# A nanobody against the CRISPR system Cms protein Csm2

The target was the CRISPR system Cms protein Csm2 from Desulfovibrionaceae.

Target sequence: MIRYYTDKGTIDPELVDGQALKVARQLVVRYNDRIDQRNSIKSSQLRKFYGDVKSLELTWSNQQKSDAAFLGILPQIKMLKAKVAYAKGRGVVTHYFAQWIGDNVDQISKPDDFKAFLLHFEAVVGFCYGEGLKD

Starting nanobody, numbered sequentially rather than by an antibody scheme: QVQLQESGGGLVQAGGSLRLSCKASGIIVSENIMTWYRQAPGKERELVALIISERTIYTVDSVKGRFTISRDNVQNTVYLEMNNLKPEDTAVYYCNADSWELGEDYWGQGTQVTVSS

Modelled complex:
């Protein structure tokens, strides 16, 4: 389970480091020093879902990142679970990717949770590229 | 229309330095994943460095400590500062923009870097 906060209630530095790297190594599966394309997330799908999340951040930012504006986008954040379940049912994302999205979305109820998710997702994308995900 | 234009390549002696530039149009470098790749003759293209934000930068181990990726959001340009160059760094260097909004990625035409012994 991904942990967003330290015992002090601040964002855990590992969220964008060790935890994100561990996720990336589950998303980009390697076999004999090559990417196992069948068992790895497609870069196009990673790009699509990251873009969906960034679009929601932009909507929130256009309303000054207010708490009221966050409540307005929260249903759309929760709909990411439905989107990824649909993608999994169509076979275009891996089971691990769908579970990872769902687990993160389940943790999001307040603005700080979404900020933590954004940082985490950004780090995961960076590490996926570092693991060799480039199409 | 998205265009990426690399420049700054050339011939340099081992131990030397170069700074590559990638000027973007049709996209905003601060809103996309910007990556430098390289391809040596007879080899597959490989990632060198990427920048998503000032806090999220990756550099491949073989060039870590020698190469630094950065960007200038006013000039809409990404840089690759290359120091202590080695003959094995000889390659065509490509800029890549991975656009989440447009749903595809874009490549420059590349700039040649040649490091002599």
């Amino acid at each position: 389970m991904i942990r967003y906060y330290t015992d002090k209630g601040t964002i855990d530095p590992e969220l964008v480091d060790g935890q994100a790297l561990k996720v990336a190594r589950q998303l980009v599966v390697r076999y004999n020093d090559r990417i196992d394309q069948r068992n790895s997330i497609k870069s196009s799908q990673l790009r699509k879902f990251y873009g969906d999340v960034k679009s929601l951040e932009l909507t929130w930012s256009n309303q000054q990142k207010s708490d009221a504006a966050f409540l307005g986008i929260l249903p759309q954040i929760k709909m990411l679970k439905a989107k990824v379940a649909y993608a999994k049912g169509r076979g275009v994302v891996t089971h691990y990717f769908a579970q990872w999205i769902g687990d993160n979305v389940d943790q999001i109820s307040k603005p700080d949770d979404f900020k933590a998710f954004l940082l985490h997702f950004e780090a995961v994308v960076g590490f996926c590229y570092g693991e060799g995900l480039k199409d | 229309q998205v265009q990426l234009q690399e420049s700054g390549g050339g011939l340099v002696q081992a131990g030397g330095s170069l700074r590559l530039s990638c000027k973007a149009s049709g996209i905003i470098v601060s809103e996309n994943i910007m990556t430098w790749y390289r391809q040596a003759p007879g080899k597959e293209r490989e990632l060198v460095a990427l920048i998503i934000s000032e806090r999220t930068i990756y550099t491949v181990d073989s060039v870590k400590g020698r190469f630094t990726i950065s960007r200038d959001n006013v000039q809409n340009t990404v840089y690759l500062e290359m120091n202590n160059l080695k003959p094995e760094d000889t390659a065509v260097y490509y800029c890549n923009a991975d656009s989440w909004e447009l749903g595809e990625d874009y490549w420059g035409q590349g700039t040649q870097v040649t490091v002599s012994s």

All structures and binding outcomes below were computed, and none was measured.

## CDR2 and CDR3 around target Glu122 and Arg47

When S53D/Y58N/D98G was introduced into the starting design, the first parent, predicted binding fell steeply. In the parent's CDR2, Ser53 hydrogen-bonded to target Glu122 and Tyr58 to the backbone of target Gly130. In CDR3, Asp98 formed a salt bridge with target Arg47 and a hydrogen bond with target Tyr129. The variant had no reliable pose, and the blame could not be divided among the replacements.

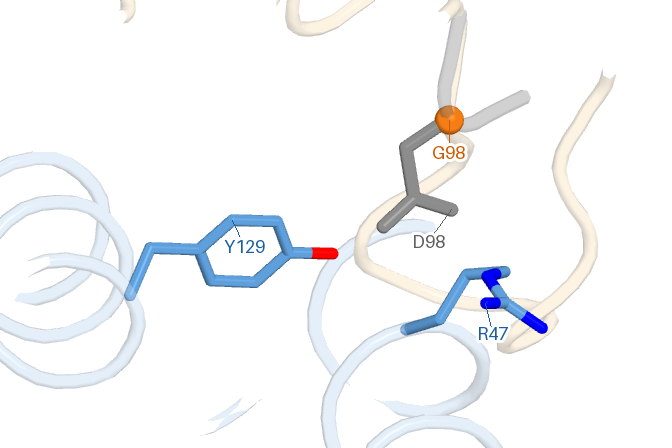
D98G near target Arg47 and Tyr129, laid onto the parent's pose, with the old side chain gray, the new one orange and target residues blue. In every panel, a dashed line is a polar contact in that particular model; the discussion ignores those that don't recur across predictions.

The S53D/E104D/D105G variant was predicted to bind far less avidly than the parent, and could not be placed with confidence. In CDR3, Glu104 had only grazed target Arg47 and Asp105 had no steady partner. That made S53D, which put an acid beside target Glu122, the natural suspect, though it was not isolated here.

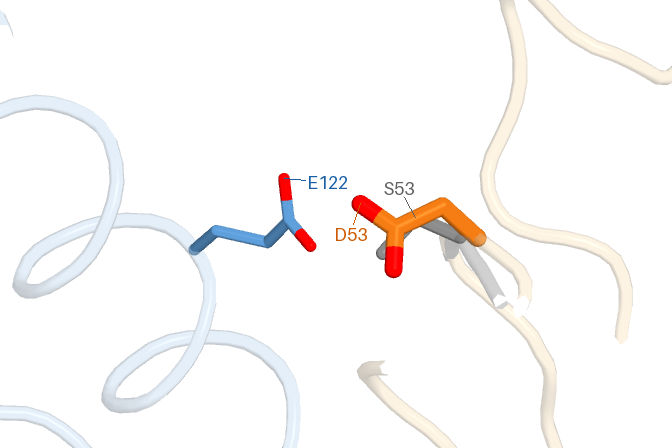
S53D beside target Glu122, laid onto the parent's pose.

Y58I/G103Q greatly enhanced predicted affinity, and this variant became the parent. Binder Ile58 gave up the tyrosine's contacts with target Gly130 and settled against target Gly126 and Phe127, a surface suited to a compact hydrophobic group. In CDR3, Gln103 kept the glycine's backbone hydrogen bond to target Arg47, added one to that residue's backbone, and lay against target Arg47 and Lys48. Either replacement, or both, could have supplied the gain.

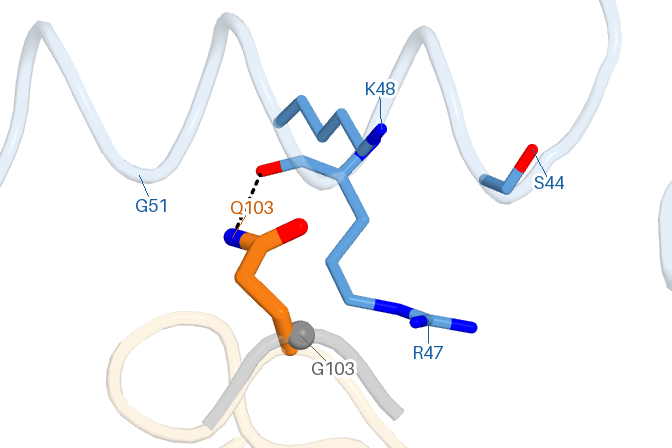
G103Q with target Ser44, Arg47, Lys48 and Gly51.

I52K/W100F was expected to make the binder much less potent than the parent, and it yielded no dependable pose. Ile52 in CDR2 had rested on target Glu122 and Val125, while Trp100 in CDR3 covered target Tyr50, Gly51 and Lys54. Lysine may have been hard to bury despite the nearby acid, or phenylalanine may have covered too little.

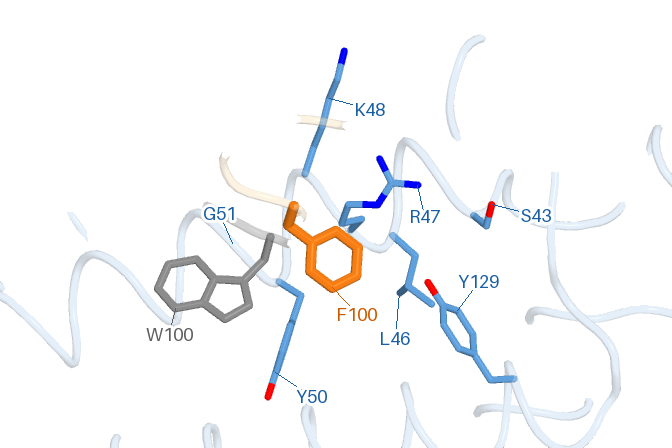
W100F near target Arg47, Tyr50 and Gly51, laid onto the parent's pose.

## The target's C-terminal end and the CDR2 face

Predicted binding by the D105W variant trailed far behind that of the parent. Binder Asp105, unpartnered at the start, formed a salt bridge with target Lys134 in this parent. Tryptophan instead leaned on target Arg47, Tyr129 and Asp135. Binder Tyr37 and Asn96 also lost touch with Lys134, and binder Asp98 stopped packing against Tyr129. The new contacts apparently did not make up for releasing the lysine.

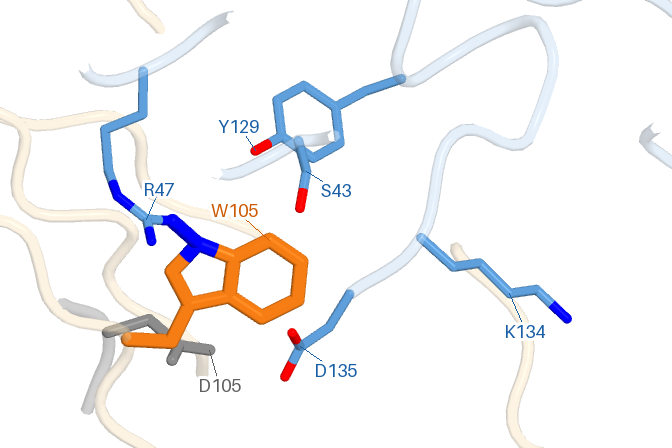
D105W among target Arg47, Tyr129, Lys134 and Asp135.

When S53D alone was introduced, predicted binding dropped sharply and no convincing pose remained. The serine hydroxyl had hydrogen-bonded to target Glu122, whereas aspartate would probably repel that carboxylate. This replacement could by itself have accounted for both earlier variants that carried it, although their other replacements were not thereby cleared.

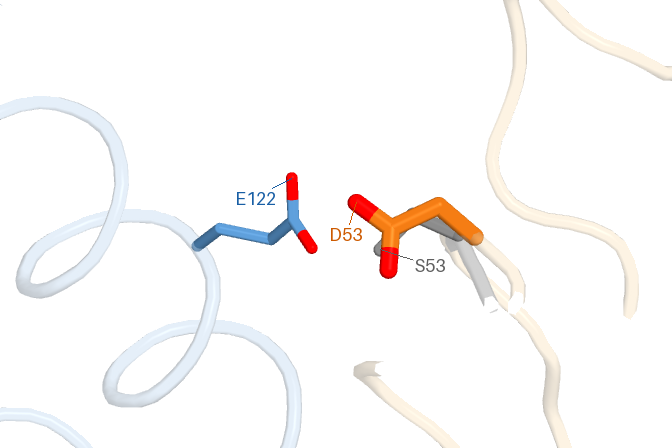
S53D and target Glu122, with the variant laid onto the parent's pose.

The L50K/I58L/D105I variant was likely to bind much less avidly than the parent. With no trustworthy pose, only the old contacts offered clues. Lysine put a charge where Leu50 in CDR2 had lain against target Tyr129, I58L reshaped the side chain facing target Gly126 and Phe127, and D105I removed the salt bridge partner of target Lys134.

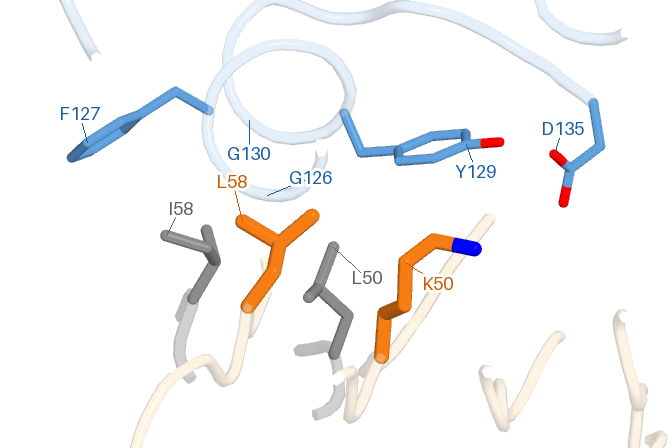
I58L and L50K near target Gly126, Phe127 and Tyr129.

## Binder contacts with the target helices

Q103A reduced predicted affinity relative to the parent. Alanine only brushed target Arg47, losing the glutamine's hydrogen bonds and its packing on target Arg47 and Lys48. Binder Trp100 picked up contact with Arg47, while binder Tyr37 lost target Lys134. This suggested that the long, polar glutamine had contributed to the earlier gain.

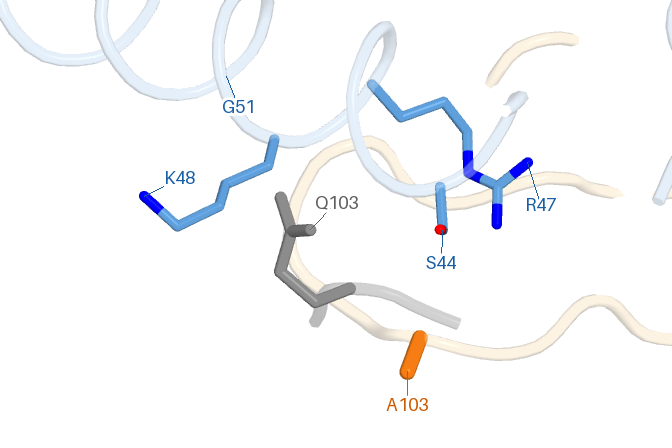
Q103A facing target Ser44, Arg47, Lys48 and Gly51.

T56L was expected to leave the binder less potent than the parent. Thr56 in CDR2 had hydrogen-bonded to target Glu122 and rested against it. Leucine touched target Ala123 instead, and binder Leu50 gained contact with target Gly126. The extra nonpolar contact seemed a poor exchange for a hydroxyl beside the carboxylate.

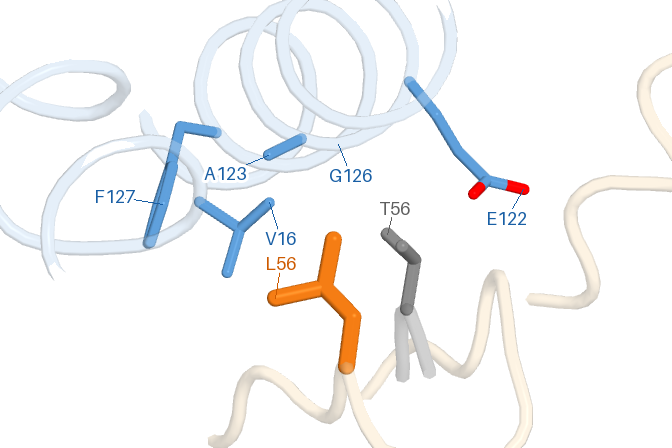
T56L near target Val16, Glu122 and Ala123.

Modelled binding by the I58P/D98G/S99W variant fell far short of the parent's, with no credible pose. Proline could have distorted the binder strand facing target Gly126 and Phe127. Glycine removed binder Asp98's links to target Arg47 and Tyr129, and tryptophan added bulk where binder Ser99 had scarcely reached Arg47. Any of these might have been responsible.

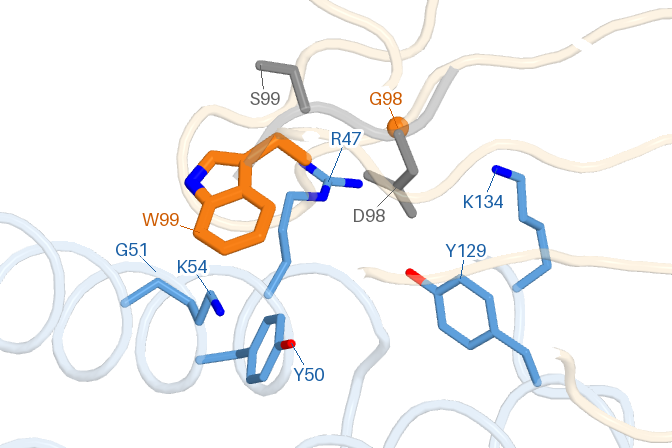
D98G and S99W near target Arg47, Tyr50 and Tyr129, laid onto the parent's pose.

When E31R/I52T/E104Q was introduced, predicted binding improved, and the variant became the parent. Binder Thr52 hydrogen-bonded to target Glu122, which isoleucine could not do. Binder Ser53 added a backbone hydrogen bond to that glutamate as binder Thr56 lost its own bond to it. Binder Ile33 took over contact with target Val125, binder Leu50 moved from target Tyr129 to Gly126, and binder Arg55 left target Leu119.

Arg31 in CDR1, replacing a glutamate with no steady contact, hardly reached target Leu58, and binder Gln104 still only skimmed target Arg47. Thr52 offered the most visible explanation, but the other replacements made the binder less negative and may also have mattered.

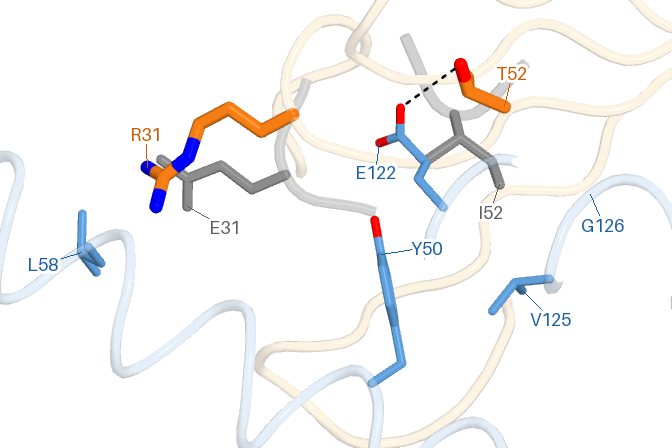
I52T and E31R with target Leu58, Glu122 and Val125.

## Around target Tyr129 and its neighbours

The D105W variant of this parent was predicted to bind more avidly, and it was carried forward. The salt bridge to target Lys134 and binder Asn96's hydrogen bond to it were lost again, but this time the tryptophan itself lay against the lysine. It also contacted target Tyr129 and Asp135, hydrogen-bonding to the former and, through its backbone, to the latter. Binder Leu50 regained Tyr129, binder Ile33 reached target Glu122, and binder Gln103 traded packing on target Arg47 for a backbone hydrogen bond.

The same replacement had thus given opposite predictions in parents differing only by E31R/I52T/E104Q. Its value seemed to depend on how the ring was seated, though the contacts did not reveal why that changed.

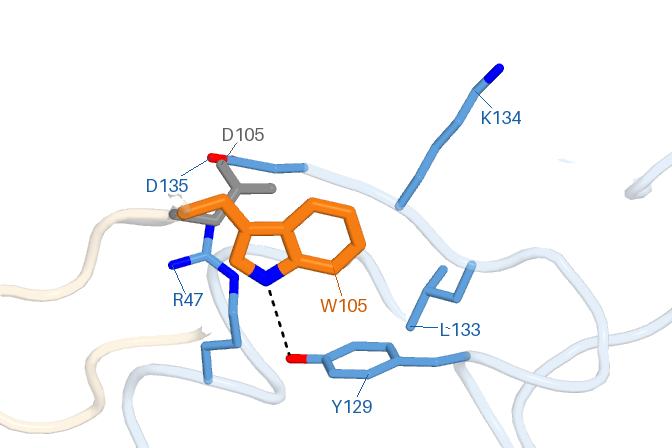
D105W with target Tyr129, Leu133, Lys134 and Asp135.

I58W greatly reduced predicted affinity. The tryptophan kept contact with target Phe127 but exchanged target Gly126 for Gly130, which the original tyrosine had also touched. Binder Leu50 lost target Tyr129, while binder Trp100 gained target Ser55. The large ring probably could not sit as close to the helix as isoleucine did.

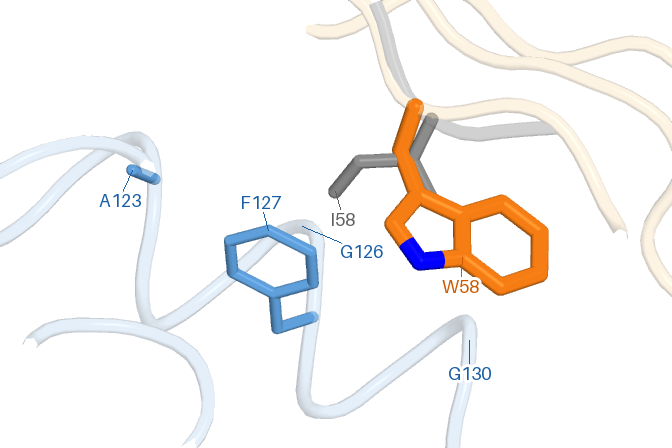
I58W beside target Gly126, Phe127 and Gly130.

S53Y/D98E/W100G was expected to render the binder far less potent, and no reliable pose emerged. Tyrosine replaced the small serine bonded to target Glu122, and glutamate lengthened the binder side chain bonded to target Tyr129. Glycine removed the ring covering target Tyr50, Gly51, Lys54 and Leu58. Each was a plausible cause.

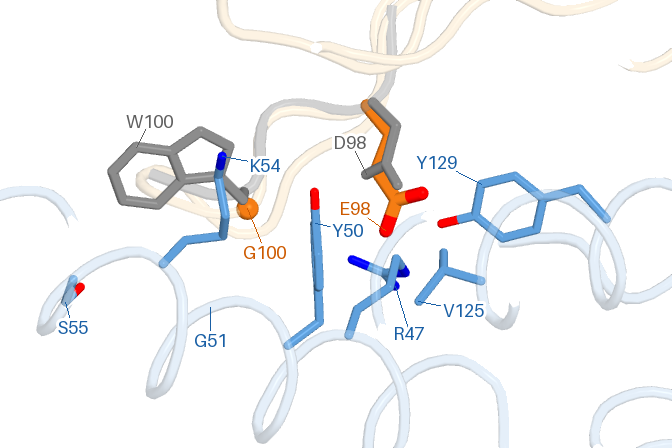
W100G and D98E near target Tyr50, Gly51, Lys54 and Tyr129, laid onto the parent's pose.

Computed binding by the I33V/T52S/T56N variant was far weaker than the parent's. In CDR1, Val33 kept target Tyr129 but lost the isoleucine's reach to target Glu122 and Val125. Binder Ser52 preserved the threonine's contacts with Glu122, and binder Asn56, like Thr56, only grazed target Val16 and Ala123. Binder Gln103 lost its backbone hydrogen bond to target Arg47 but regained packing there. Trimming both Ile33 and Thr52 may have loosened the fit, but the contacts did not fully explain so large a drop.

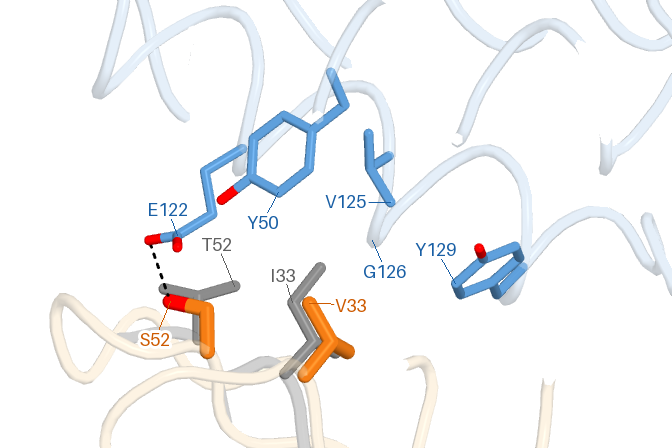
I33V and T52S near target Glu122, Val125 and Tyr129.

When Q103E/W105D was introduced, predicted binding declined steeply. Binder Glu103 scarcely met target Arg47, losing the glutamine's hydrogen bonds to the backbone of target Arg47 and Lys48, plausibly because a carboxylate cannot donate as an amide does. Binder Asp105 formed salt bridges with target Arg47 and Lys134 but gave up target Tyr129 and Asp135. Binder Leu50 also lost Tyr129, and binder Ile33 lost target Glu122. Complementary charges apparently could not replace those contacts.

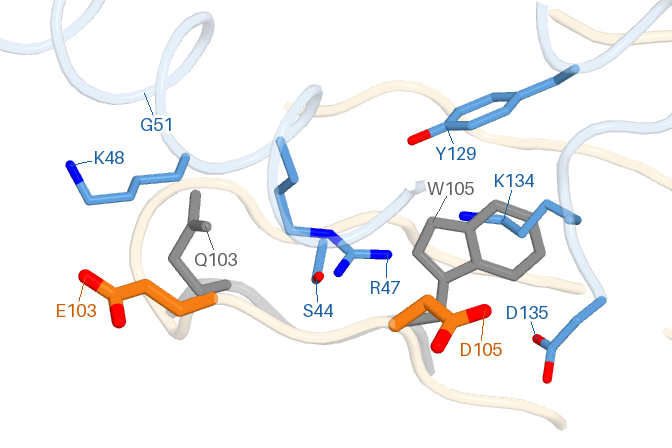
W105D and Q103E with target Arg47, Lys48, Tyr129 and Lys134.

The I33A/T52V/D98G variant was likely to bind far less avidly than the parent, and it could not be placed reliably. Alanine shortened the binder side chain spanning target Glu122, Val125 and Tyr129, valine removed the hydroxyl bonded to Glu122, and glycine removed the acid bonded to Tyr129. D98G had never been tried alone, so its own cost stayed unknown.

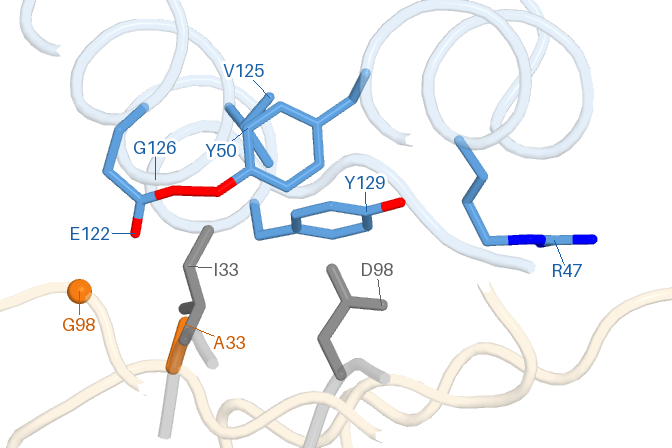
I33A and D98G near target Arg47, Glu122, Val125 and Tyr129.

## The interface as a whole

The best design carried E31R/I52T/Y58I/G103Q/E104Q/D105W. It was predicted to bind far better than the starting nanobody, with a confidently modelled interface.

Final sequence: QVQLQESGGGLVQAGGSLRLSCKASGIIVSRNIMTWYRQAPGKERELVALITSERTIITVDSVKGRFTISRDNVQNTVYLEMNNLKPEDTAVYYCNADSWELQQWYWGQGTQVTVSS

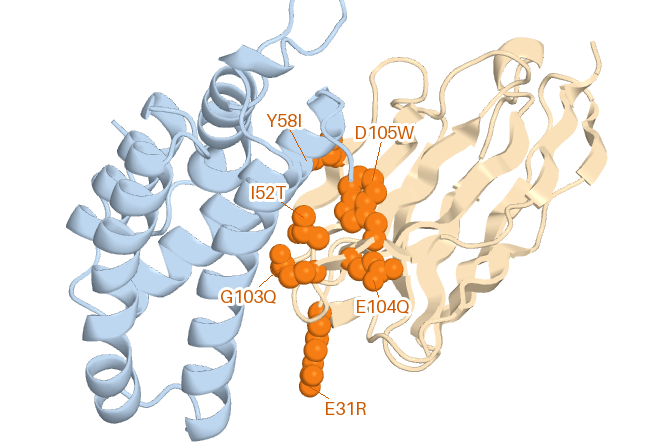
The final complex, with the target pale blue, the binder pale orange and side chains that differ from the start as orange spheres.

The predictions favored small, neutral hydrogen-bond donors at binder positions 52 and 53, facing target Glu122. Target Tyr129 was best surrounded by hydrophobic binder residues Ile33, Leu47 and Leu50, with binder Asp98 supplying a hydrogen bond. Compact isoleucine at binder position 58 suited target Gly126 and Phe127.

In CDR3, the favored arrangement had Trp100 over target Tyr50, Gly51, Lys54 and Leu58, and the neutral amide of Gln103 at the backbone of target Arg47 and Lys48. Binder Trp105 against target Tyr129, Lys134 and Asp135 helped only once E31R/I52T/E104Q was present.

The clearest things to avoid, by these predictions, were aspartate at binder position 53, tryptophan at 58, alanine at 103 and leucine at 56. Shrinking binder Ile33 and replacing binder Asp98 or Trp100 also looked unfavorable, but those changes were only tried alongside others.